Client: The target is an ArnR1-like winged helix-turn-helix domain-containing protein from Planctomycetaceae, possibly just one domain of it.

Target sequence: MTDCMTDITAPRRLDDSSRRLLEAYAASTAVLLATNPEHDGRIDRLHDVDGLTDDELPMLHGQLLAAGLIEFDLNDRDGGVYSITSEGKRLLSKTSEAESESDAA

Starting nanobody: QVQLQESGGGLVQPGGSLRLSCAASGFTVSDYIMGWFRQAPGKEREFVAASLSRYGITNYADSVKGRFTISTDNAKNTVYLQMNSLNSGDTAVYYCAALPFRPGVGRYLEDASYWGQGTQVTVSS

Here is the predicted structure of the unmutated complex.
Amino acid sequence: MTDCMTDITAPRRLDDSSRRLLEAYAASTAVLLATNPEHDGRIDRLHDVDGLTDDELPMLHGQLLAAGLIEFDLNDRDGGVYSITSEGKRLLSKTSEAESESDAA
Amino acid sequence: QVQLQESGGGLVQPGGSLRLSCAASGFTVSDYIMGWFRQAPGKEREFVAASLSRYGITNYADSVKGRFTISTDNAKNTVYLQMNSLNSGDTAVYYCAALPFRPGVGRYLEDASYWGQGTQVTVSS
Repeated sequence: MTDCMTDITAPRRLDDSSRRLLEAYAASTAVLLATNPEHDGRIDRLHDVDGLTDDELPMLHGQLLAAGLIEFDLNDRDGGVYSITSEGKRLLSKTSEAESESDAA
Repeated sequence: QVQLQESGGGLVQPGGSLRLSCAASGFTVSDYIMGWFRQAPGKEREFVAASLSRYGITNYADSVKGRFTISTDNAKNTVYLQMNSLNSGDTAVYYCAALPFRPGVGRYLEDASYWGQGTQVTVSS
């Protein structure tokens, strides 16, 4: 019997809310790096993300973590720090190119 | 045809205030990392403040935290720098800079493709 933990119905594409949170992490990281190029890219857990409710944020963080799109550093327990992964950046870059190409037509 | 036009510079007494404006055309400021830099005579250009207003994100150089505030009026496509408690160390030419933000693509603001021509701020006793 196949392991039920190998159910692959988990989304491979981001829904709008998950994408918005991932974009918020990418945006926060981009501003930090744009203004301090020596910053390591790890940031505090985001709150008050435009277009998302506070009730959604814990689930959306869980989804992004499970999908390997952001990662959490356990060594910084009190606030915890997050970073967008290479896969998260790649996902946003692919979708951004598609949207940009559509708009630019 | 991206253009940035700074204004609002001038002569001000120590402890005084000024507000700089950066009017942008050819792009939407909320989609760009907008930054303020300054350069005093004989010094390298240094970061002052940056924002990415679509996401409500700001960052400040330590030397200006608590005294300067960056803000954006999206309807006017204009970025502001409110400068309070000015001192002689704030004397410089202030530049507005713009760097496209694309999700998943990172670049340094110092590599910004677009700069204004600058506006002089002079703090004199």

How does the binder sit?

Consultant: Mainly along the target helix running from Glu23 to Thr35. Numbering is sequential along each chain, without an antibody scheme. The binder's Ile33 in CDR1, Leu52, Tyr55 and Ile57 in CDR2, and Phe101 and Leu109 in CDR3 cover this alanine-rich surface, with framework Phe47 against target Thr35. Every structure and effect here is a computed prediction, not a measurement. Each mutant is compared with the reference, the best design so far.

Client: Do p.Tyr55Leu, p.Phe101Tyr and p.Leu109Ile together strengthen binding?

Consultant: No, predicted binding gets weaker. Tyr55 hydrogen-bonds to target Glu23, whereas leucine only grazes it. Tyr101 keeps target Ala27 and Ala30 but loses Ala26, and Ile109 preserves the contacts with target Ala34. Binder Leu52 also loses its packing, so a loosened CDR2 may be responsible.

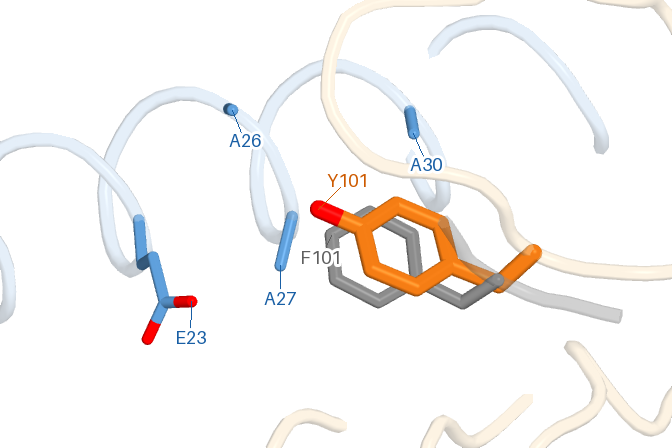
The p.Phe101Tyr site, with the old side chain gray, the new one orange and target Glu23, Ala26, Ala27 and Ala30 blue. These views use one predicted model apiece and draw its polar contacts as dashes; the text goes by what most predictions agree on, which may be fewer bonds.

Client: How do p.Arg54Thr, p.Asn59Tyr and p.Leu109Pro change affinity?

Consultant: They probably lower it sharply, and no reliable pose emerges. In the reference, Arg54 skims target Asp50, Asn59 hydrogen-bonds to target Thr35, and Leu109 bonds backbone to backbone with target Ala34. Proline could disrupt that pairing, though its share is unknown.

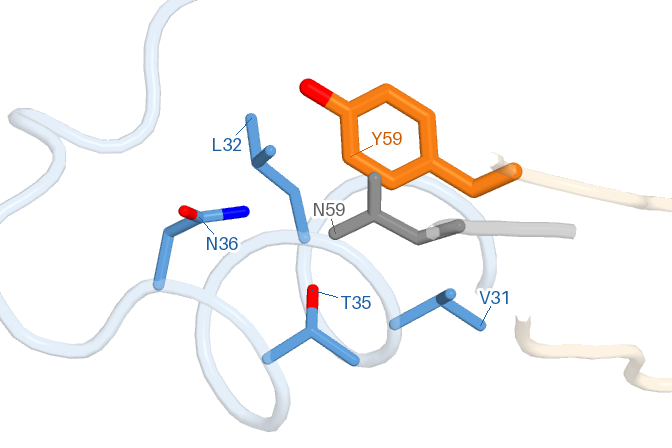
The p.Asn59Tyr site beside target Val31, Leu32, Thr35 and Asn36.

Client: Would p.Asn59Ala, p.Phe101Asn and p.Glu110Lys tighten the grip?

Consultant: No, the predicted grip weakens, with no dependable placement. Alanine cannot make Asn59's side-chain bond to target Thr35, and asparagine is a small, polar substitute for a ring covering target alanines. Glu110 only brushes target Ala34, so the other losses seem likelier causes.

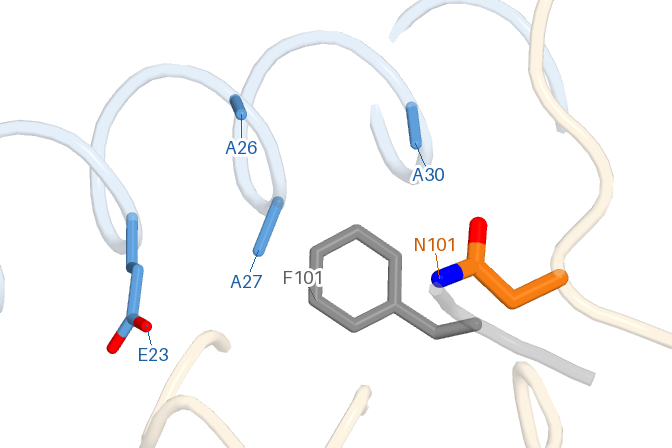
The p.Phe101Asn site with target Glu23, Ala26, Ala27 and Ala30.

Client: What's the verdict on p.Leu52Pro?

Consultant: Very unfavourable, with much weaker predicted binding and an uncertain pose. Leu52 rests against target Ala27 and Val31. Proline probably gives up that hydrophobic fit and distorts CDR2.

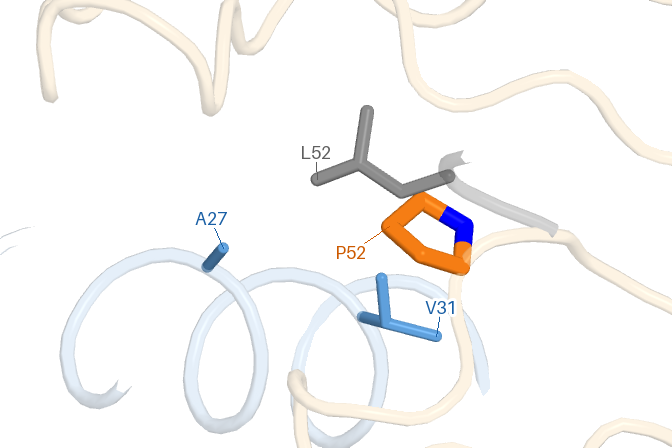
The p.Leu52Pro mutant laid onto the earlier pose, near target Ala27 and Val31.

Client: If we make p.Arg54Asp, p.Ile57Pro and p.Gly104Leu, do we lose affinity?

Consultant: Yes, predicted affinity falls steeply, and the pose is unresolved. Proline replaces an isoleucine nestled against target Ala27, Ser28 and Val31. Asp54 could repel target Asp50, and Leu104 could crowd the spot where glycine skirts target Ala26, Lys89 and Ser93.

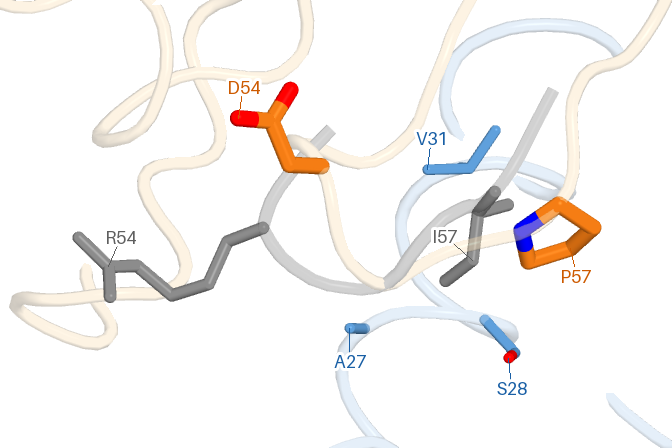
The p.Ile57Pro and p.Arg54Asp sites laid onto the earlier pose, with target Ala27, Ser28 and Val31.

Client: Is binding gained or reduced with p.Tyr55Gly?

Consultant: Reduced, by prediction. Tyrosine lies against target Glu23 and Ala27 and hydrogen-bonds to the glutamate, while glycine holds no lasting contact. Binder Arg102 also loses its bond to target Ser100. The side chain at 55 seems to help anchor this end.

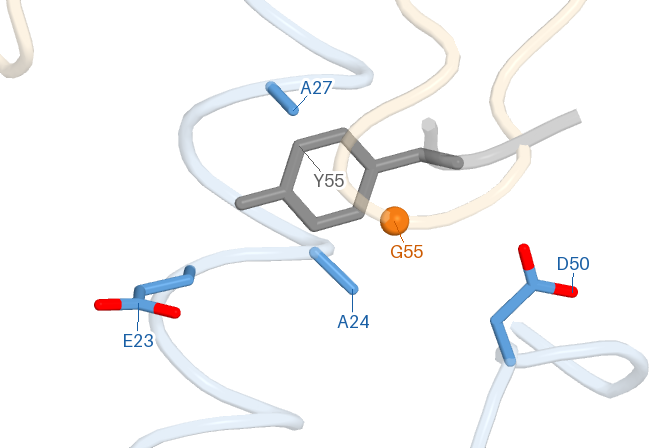
The p.Tyr55Gly site with target Glu23, Ala24, Ala27 and Asp50.

Client: Does p.Phe101Leu strengthen binding?

Consultant: No, predicted binding gets far weaker, with no trustworthy pose. Phenylalanine covers target Ala26, Ala27 and Ala30. Leucine is hydrophobic too, so this shallow patch appears to need the broad, flat ring.

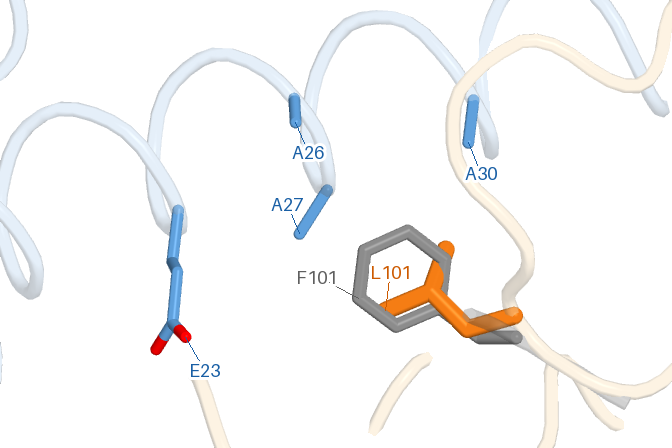
The p.Phe101Leu mutant laid onto the earlier pose, near target Ala26, Ala27 and Ala30.

Client: How does p.Asn59Lys change affinity?

Consultant: It probably leaves it unchanged. Lysine trades the hydrogen bond to target Thr35 for packing against target Val31, and binder Arg102 lets go of target Ser100. Neither bond looks essential.

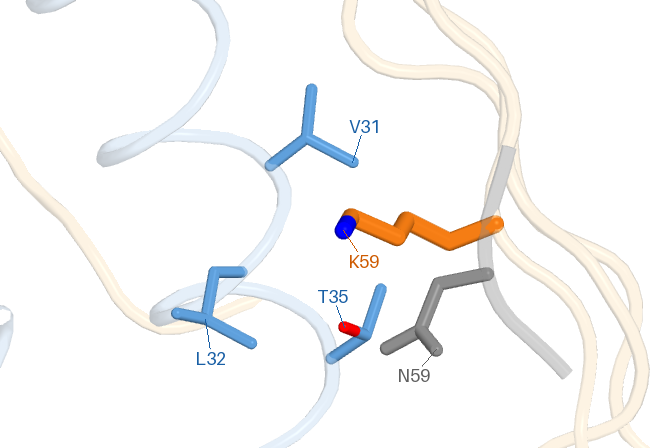
The p.Asn59Lys site with target Val31, Leu32 and Thr35.

Client: Would p.Tyr55Leu, p.Phe101Leu and p.Pro103Ile strengthen the grip?

Consultant: No, the modelled grip weakens greatly, and the binder has no clear placement. Two rings leave the main helix, and Pro103, which rests on target Leu92 and Ser96, is replaced. Leu101 alone has a similar effect, so this says little about Ile103.

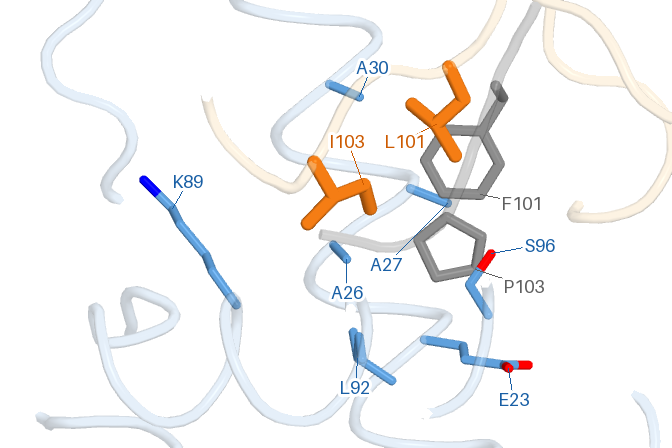
The p.Pro103Ile and p.Phe101Leu sites laid onto the earlier pose, with target Ala27, Ala30, Leu92 and Ser96.

Client: What's the verdict on p.Leu52Ile, p.Arg102Trp and p.Pro103Ser?

Consultant: Strongly unfavourable for predicted binding, with no convincing pose. Isoleucine branches closer to the backbone and may fit target Ala27 and Val31 poorly. Bulky tryptophan replaces the arginine bonded to target Ser100, and serine offers target Leu92 little hydrophobic surface. These effects can't be separated.

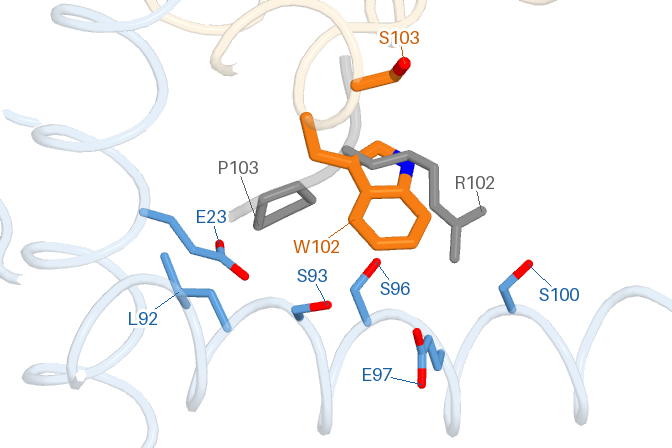
The p.Arg102Trp and p.Pro103Ser sites laid onto the earlier pose, with target Leu92, Ser96 and Ser100.

Client: If we make p.Ile57Tyr, p.Pro103Ile and p.Leu109Pro, do we lose affinity?

Consultant: Yes, computed affinity falls a long way, and the new contacts are uncertain. Tyrosine may be too large for Ile57's place against target Ala27, Ser28 and Val31. Ile103 may shift the packing on target Leu92, and Pro109 again threatens the backbone bond to target Ala34.

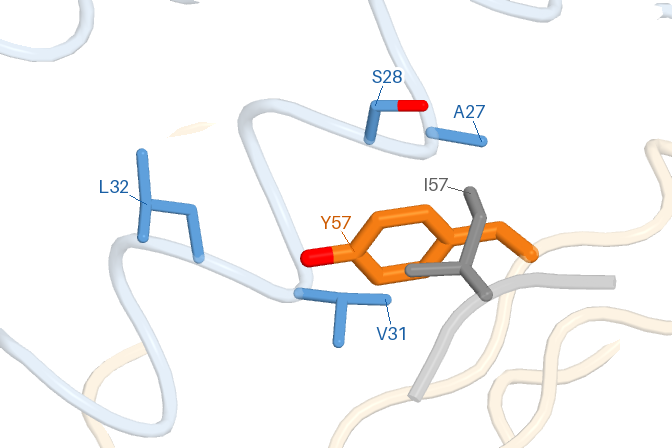
The p.Ile57Tyr site with target Ala27, Ser28, Val31 and Leu32.

Client: Is binding gained or reduced with p.Pro103Ala, p.Gly104Leu and p.Leu109Gly?

Consultant: Greatly reduced in the prediction, which settles on no firm pose. Ala103 and Gly109 offer less surface to target Leu92 and Ala34 respectively, while Leu104 adds bulk near target Lys89. Together they may unseat CDR3.

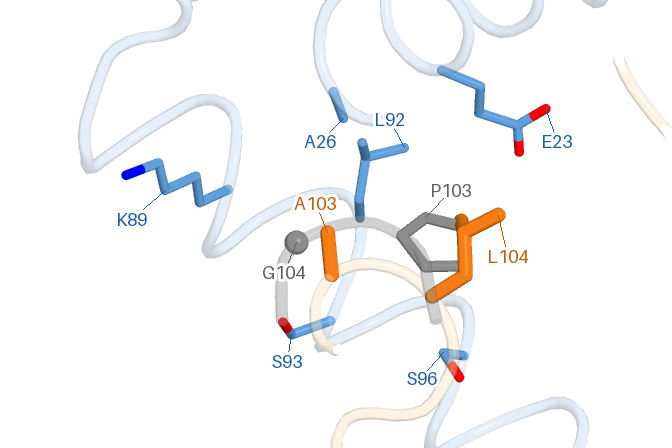
The p.Pro103Ala and p.Gly104Leu sites with target Ala26, Lys89, Leu92 and Ser93.

Client: Does p.Phe101Tyr alone strengthen binding?

Consultant: Yes, it strengthens predicted binding, and this mutant becomes the reference. The ring still covers target Ala27 and Ala30 and now hydrogen-bonds to Ala27's backbone. That plausibly outweighs lost packing on target Ala26 and between binder Tyr55 and target Glu23. The first mutant carries Tyr101 without this bond, so companion mutations can evidently mask a useful one.

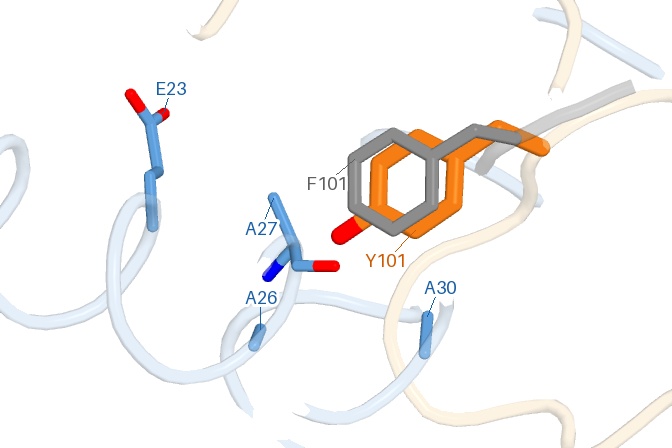
The p.Phe101Tyr site with target Glu23, Ala26, Ala27 and Ala30.

Client: How do p.Leu52Lys, p.Ile57Val and p.Leu109Ile change affinity?

Consultant: They probably lower it. Val57 and Ile109 keep their predecessors' contacts, but Lys52 scarcely reaches target Ala27 and Val31. A charge on this nonpolar patch is the likeliest cause, despite added packing of binder Tyr55 on target Glu23 and binder Asn59 on target Leu32.

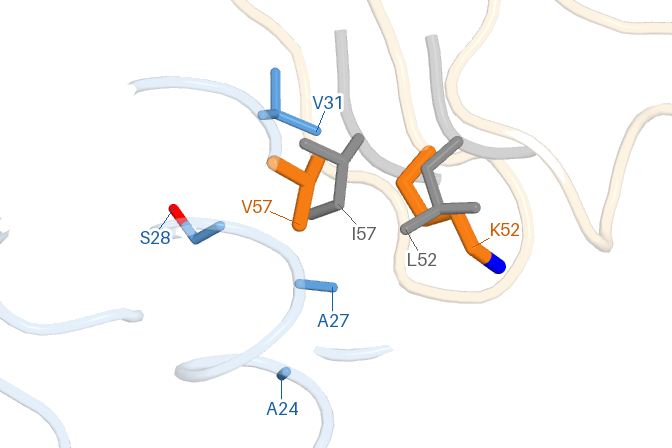
The p.Ile57Val and p.Leu52Lys sites with target Ala24, Ala27, Ser28 and Val31.

Client: Would p.Gly56Ser, p.Pro103Val and p.Gly106Tyr strengthen the grip?

Consultant: Yes, the predicted grip strengthens, and all three enter the reference. Neither glycine has a stable contact, whereas Ser56 hydrogen-bonds to target Asp50 and Tyr106 spreads over target Thr29, Ala30, Leu33 and Lys89. Val103 keeps target Leu92 and gains Lys89, giving up proline's packing on Ser96 and backbone bond to Ser93. The wider footprint may explain the gain, though no single mutation can be credited.

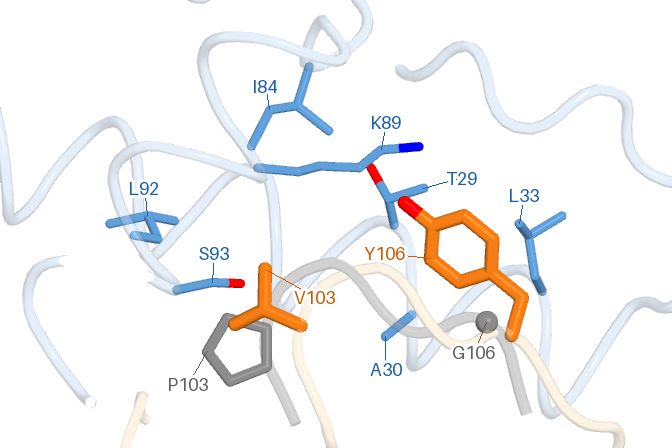
The p.Pro103Val and p.Gly106Tyr sites with target Thr29, Ala30, Leu33, Lys89 and Leu92.

Client: What's the verdict on p.Asn59Lys, p.Tyr108Asn and p.Ser113Asp?

Consultant: Favourable: predicted binding improves, and this becomes the reference. Lys59 leans on target Thr35 in place of a hydrogen bond, Asn108 meets target Pro37 as tyrosine does, and neither residue at 113 holds onto the target. These contacts don't explain the gain, and Lys59 alone is neutral in the starting design.

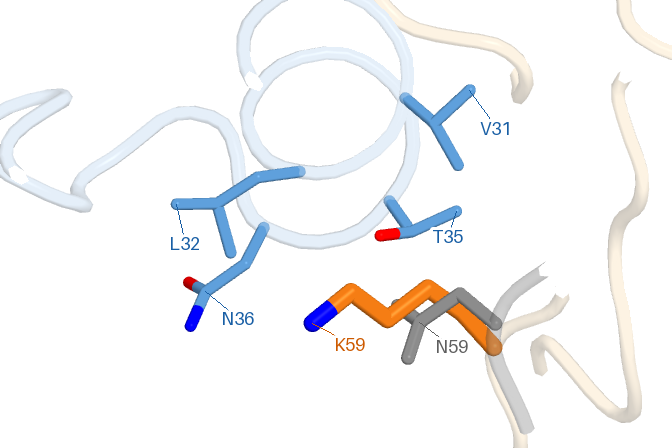
The p.Asn59Lys site with target Val31, Leu32, Thr35 and Asn36.

Client: If we make p.Leu109Ile alone, do we lose affinity?

Consultant: No, predicted affinity is kept, and the reference stands. Isoleucine retains the packing and backbone bond with target Ala34 and also touches target Thr35. Either branched shape seems to serve.

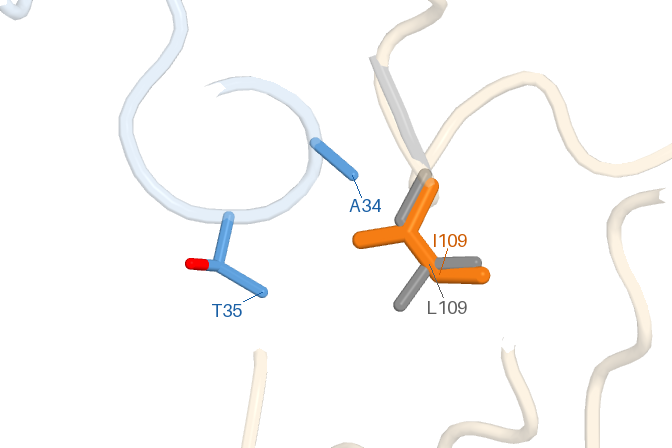
The p.Leu109Ile site with target Ala34 and Thr35.

Client: Is binding gained or reduced with p.Leu99Thr?

Consultant: Neither; predicted binding is about the same, so Leu99 stays. This CDR3 leucine only grazes target Ala34, and threonine loses that touch. Binder Ile33 picks up Ala34, and binder Tyr106 regains target Lys89. Position 99 looks peripheral.

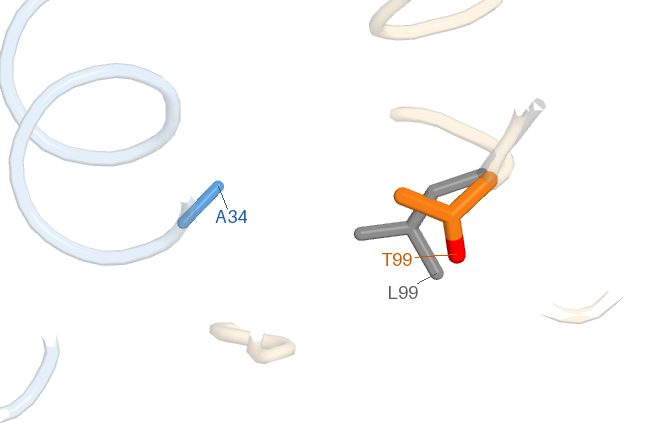
The p.Leu99Thr site beside target Ala34.

Client: Does p.Tyr106Val strengthen binding?

Consultant: No, predicted binding stays about the same, and tyrosine is retained. Valine keeps target Leu33 but loses Thr29 and Ala30, and binder Ile33 also slips off Ala30. Tyrosine's broader coverage thus appears dispensable.

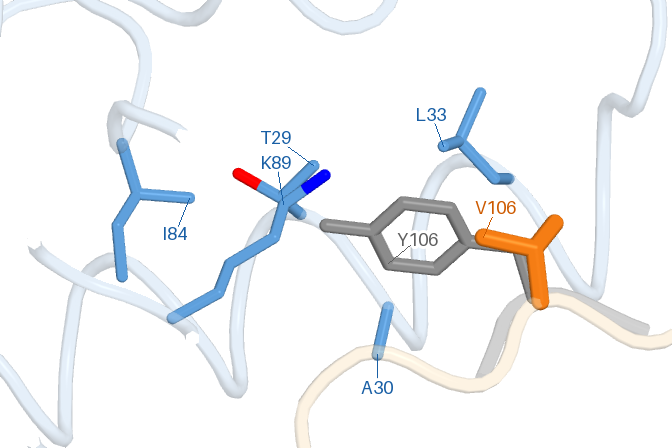
The p.Tyr106Val site with target Thr29, Ala30, Leu33, Ile84 and Lys89.

Client: Which design comes out best?

Consultant: The one carrying p.Gly56Ser, p.Asn59Lys, p.Phe101Tyr, p.Pro103Val, p.Gly106Tyr, p.Tyr108Asn and p.Ser113Asp. It is predicted to bind far better than the start, with a confidently modelled interface.

Final sequence: QVQLQESGGGLVQPGGSLRLSCAASGFTVSDYIMGWFRQAPGKEREFVAASLSRYSITKYADSVKGRFTISTDNAKNTVYLQMNSLNSGDTAVYYCAALPYRVGVYRNLEDADYWGQGTQVTVSS

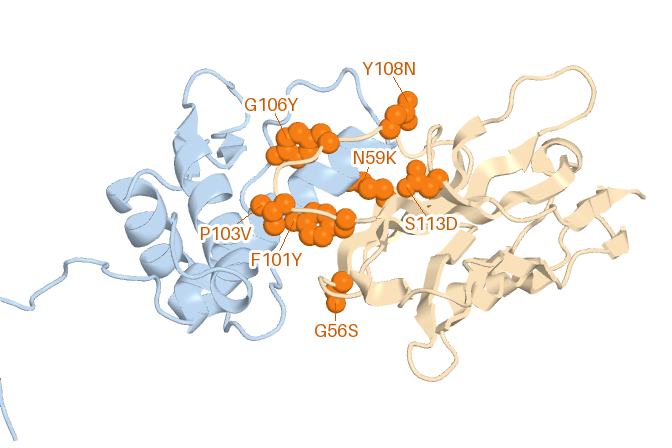
The whole final complex, with the target pale blue, the binder pale orange and side chains that differ from the start as orange spheres.

Client: What does this target want from a binder?

Consultant: The predictions favour close, largely nonpolar cover of its helix around Ala27, Ala30, Val31 and Ala34. On the binder, that means an aromatic ring at 101, preferably tyrosine bonding to the target backbone, plus Leu52, Tyr55 and Ile57, supported by Ile33 and Phe47. Position 109 suits leucine or isoleucine, with its backbone paired to target Ala34.

At the edges, they favour Ser56 facing target Asp50, Val103 against target Lys89 and Leu92, and tyrosine or valine at 106 on target Leu33, although the benefit here appears only in combination. The same caveat applies to Lys59, Asn108 and Asp113.

They argue against proline at 52, glycine at 55 and leucine at 101. Less certainly, because other mutations accompany them, they also disfavour lysine at 52, proline at 57 or 109, and leucine in place of Gly104.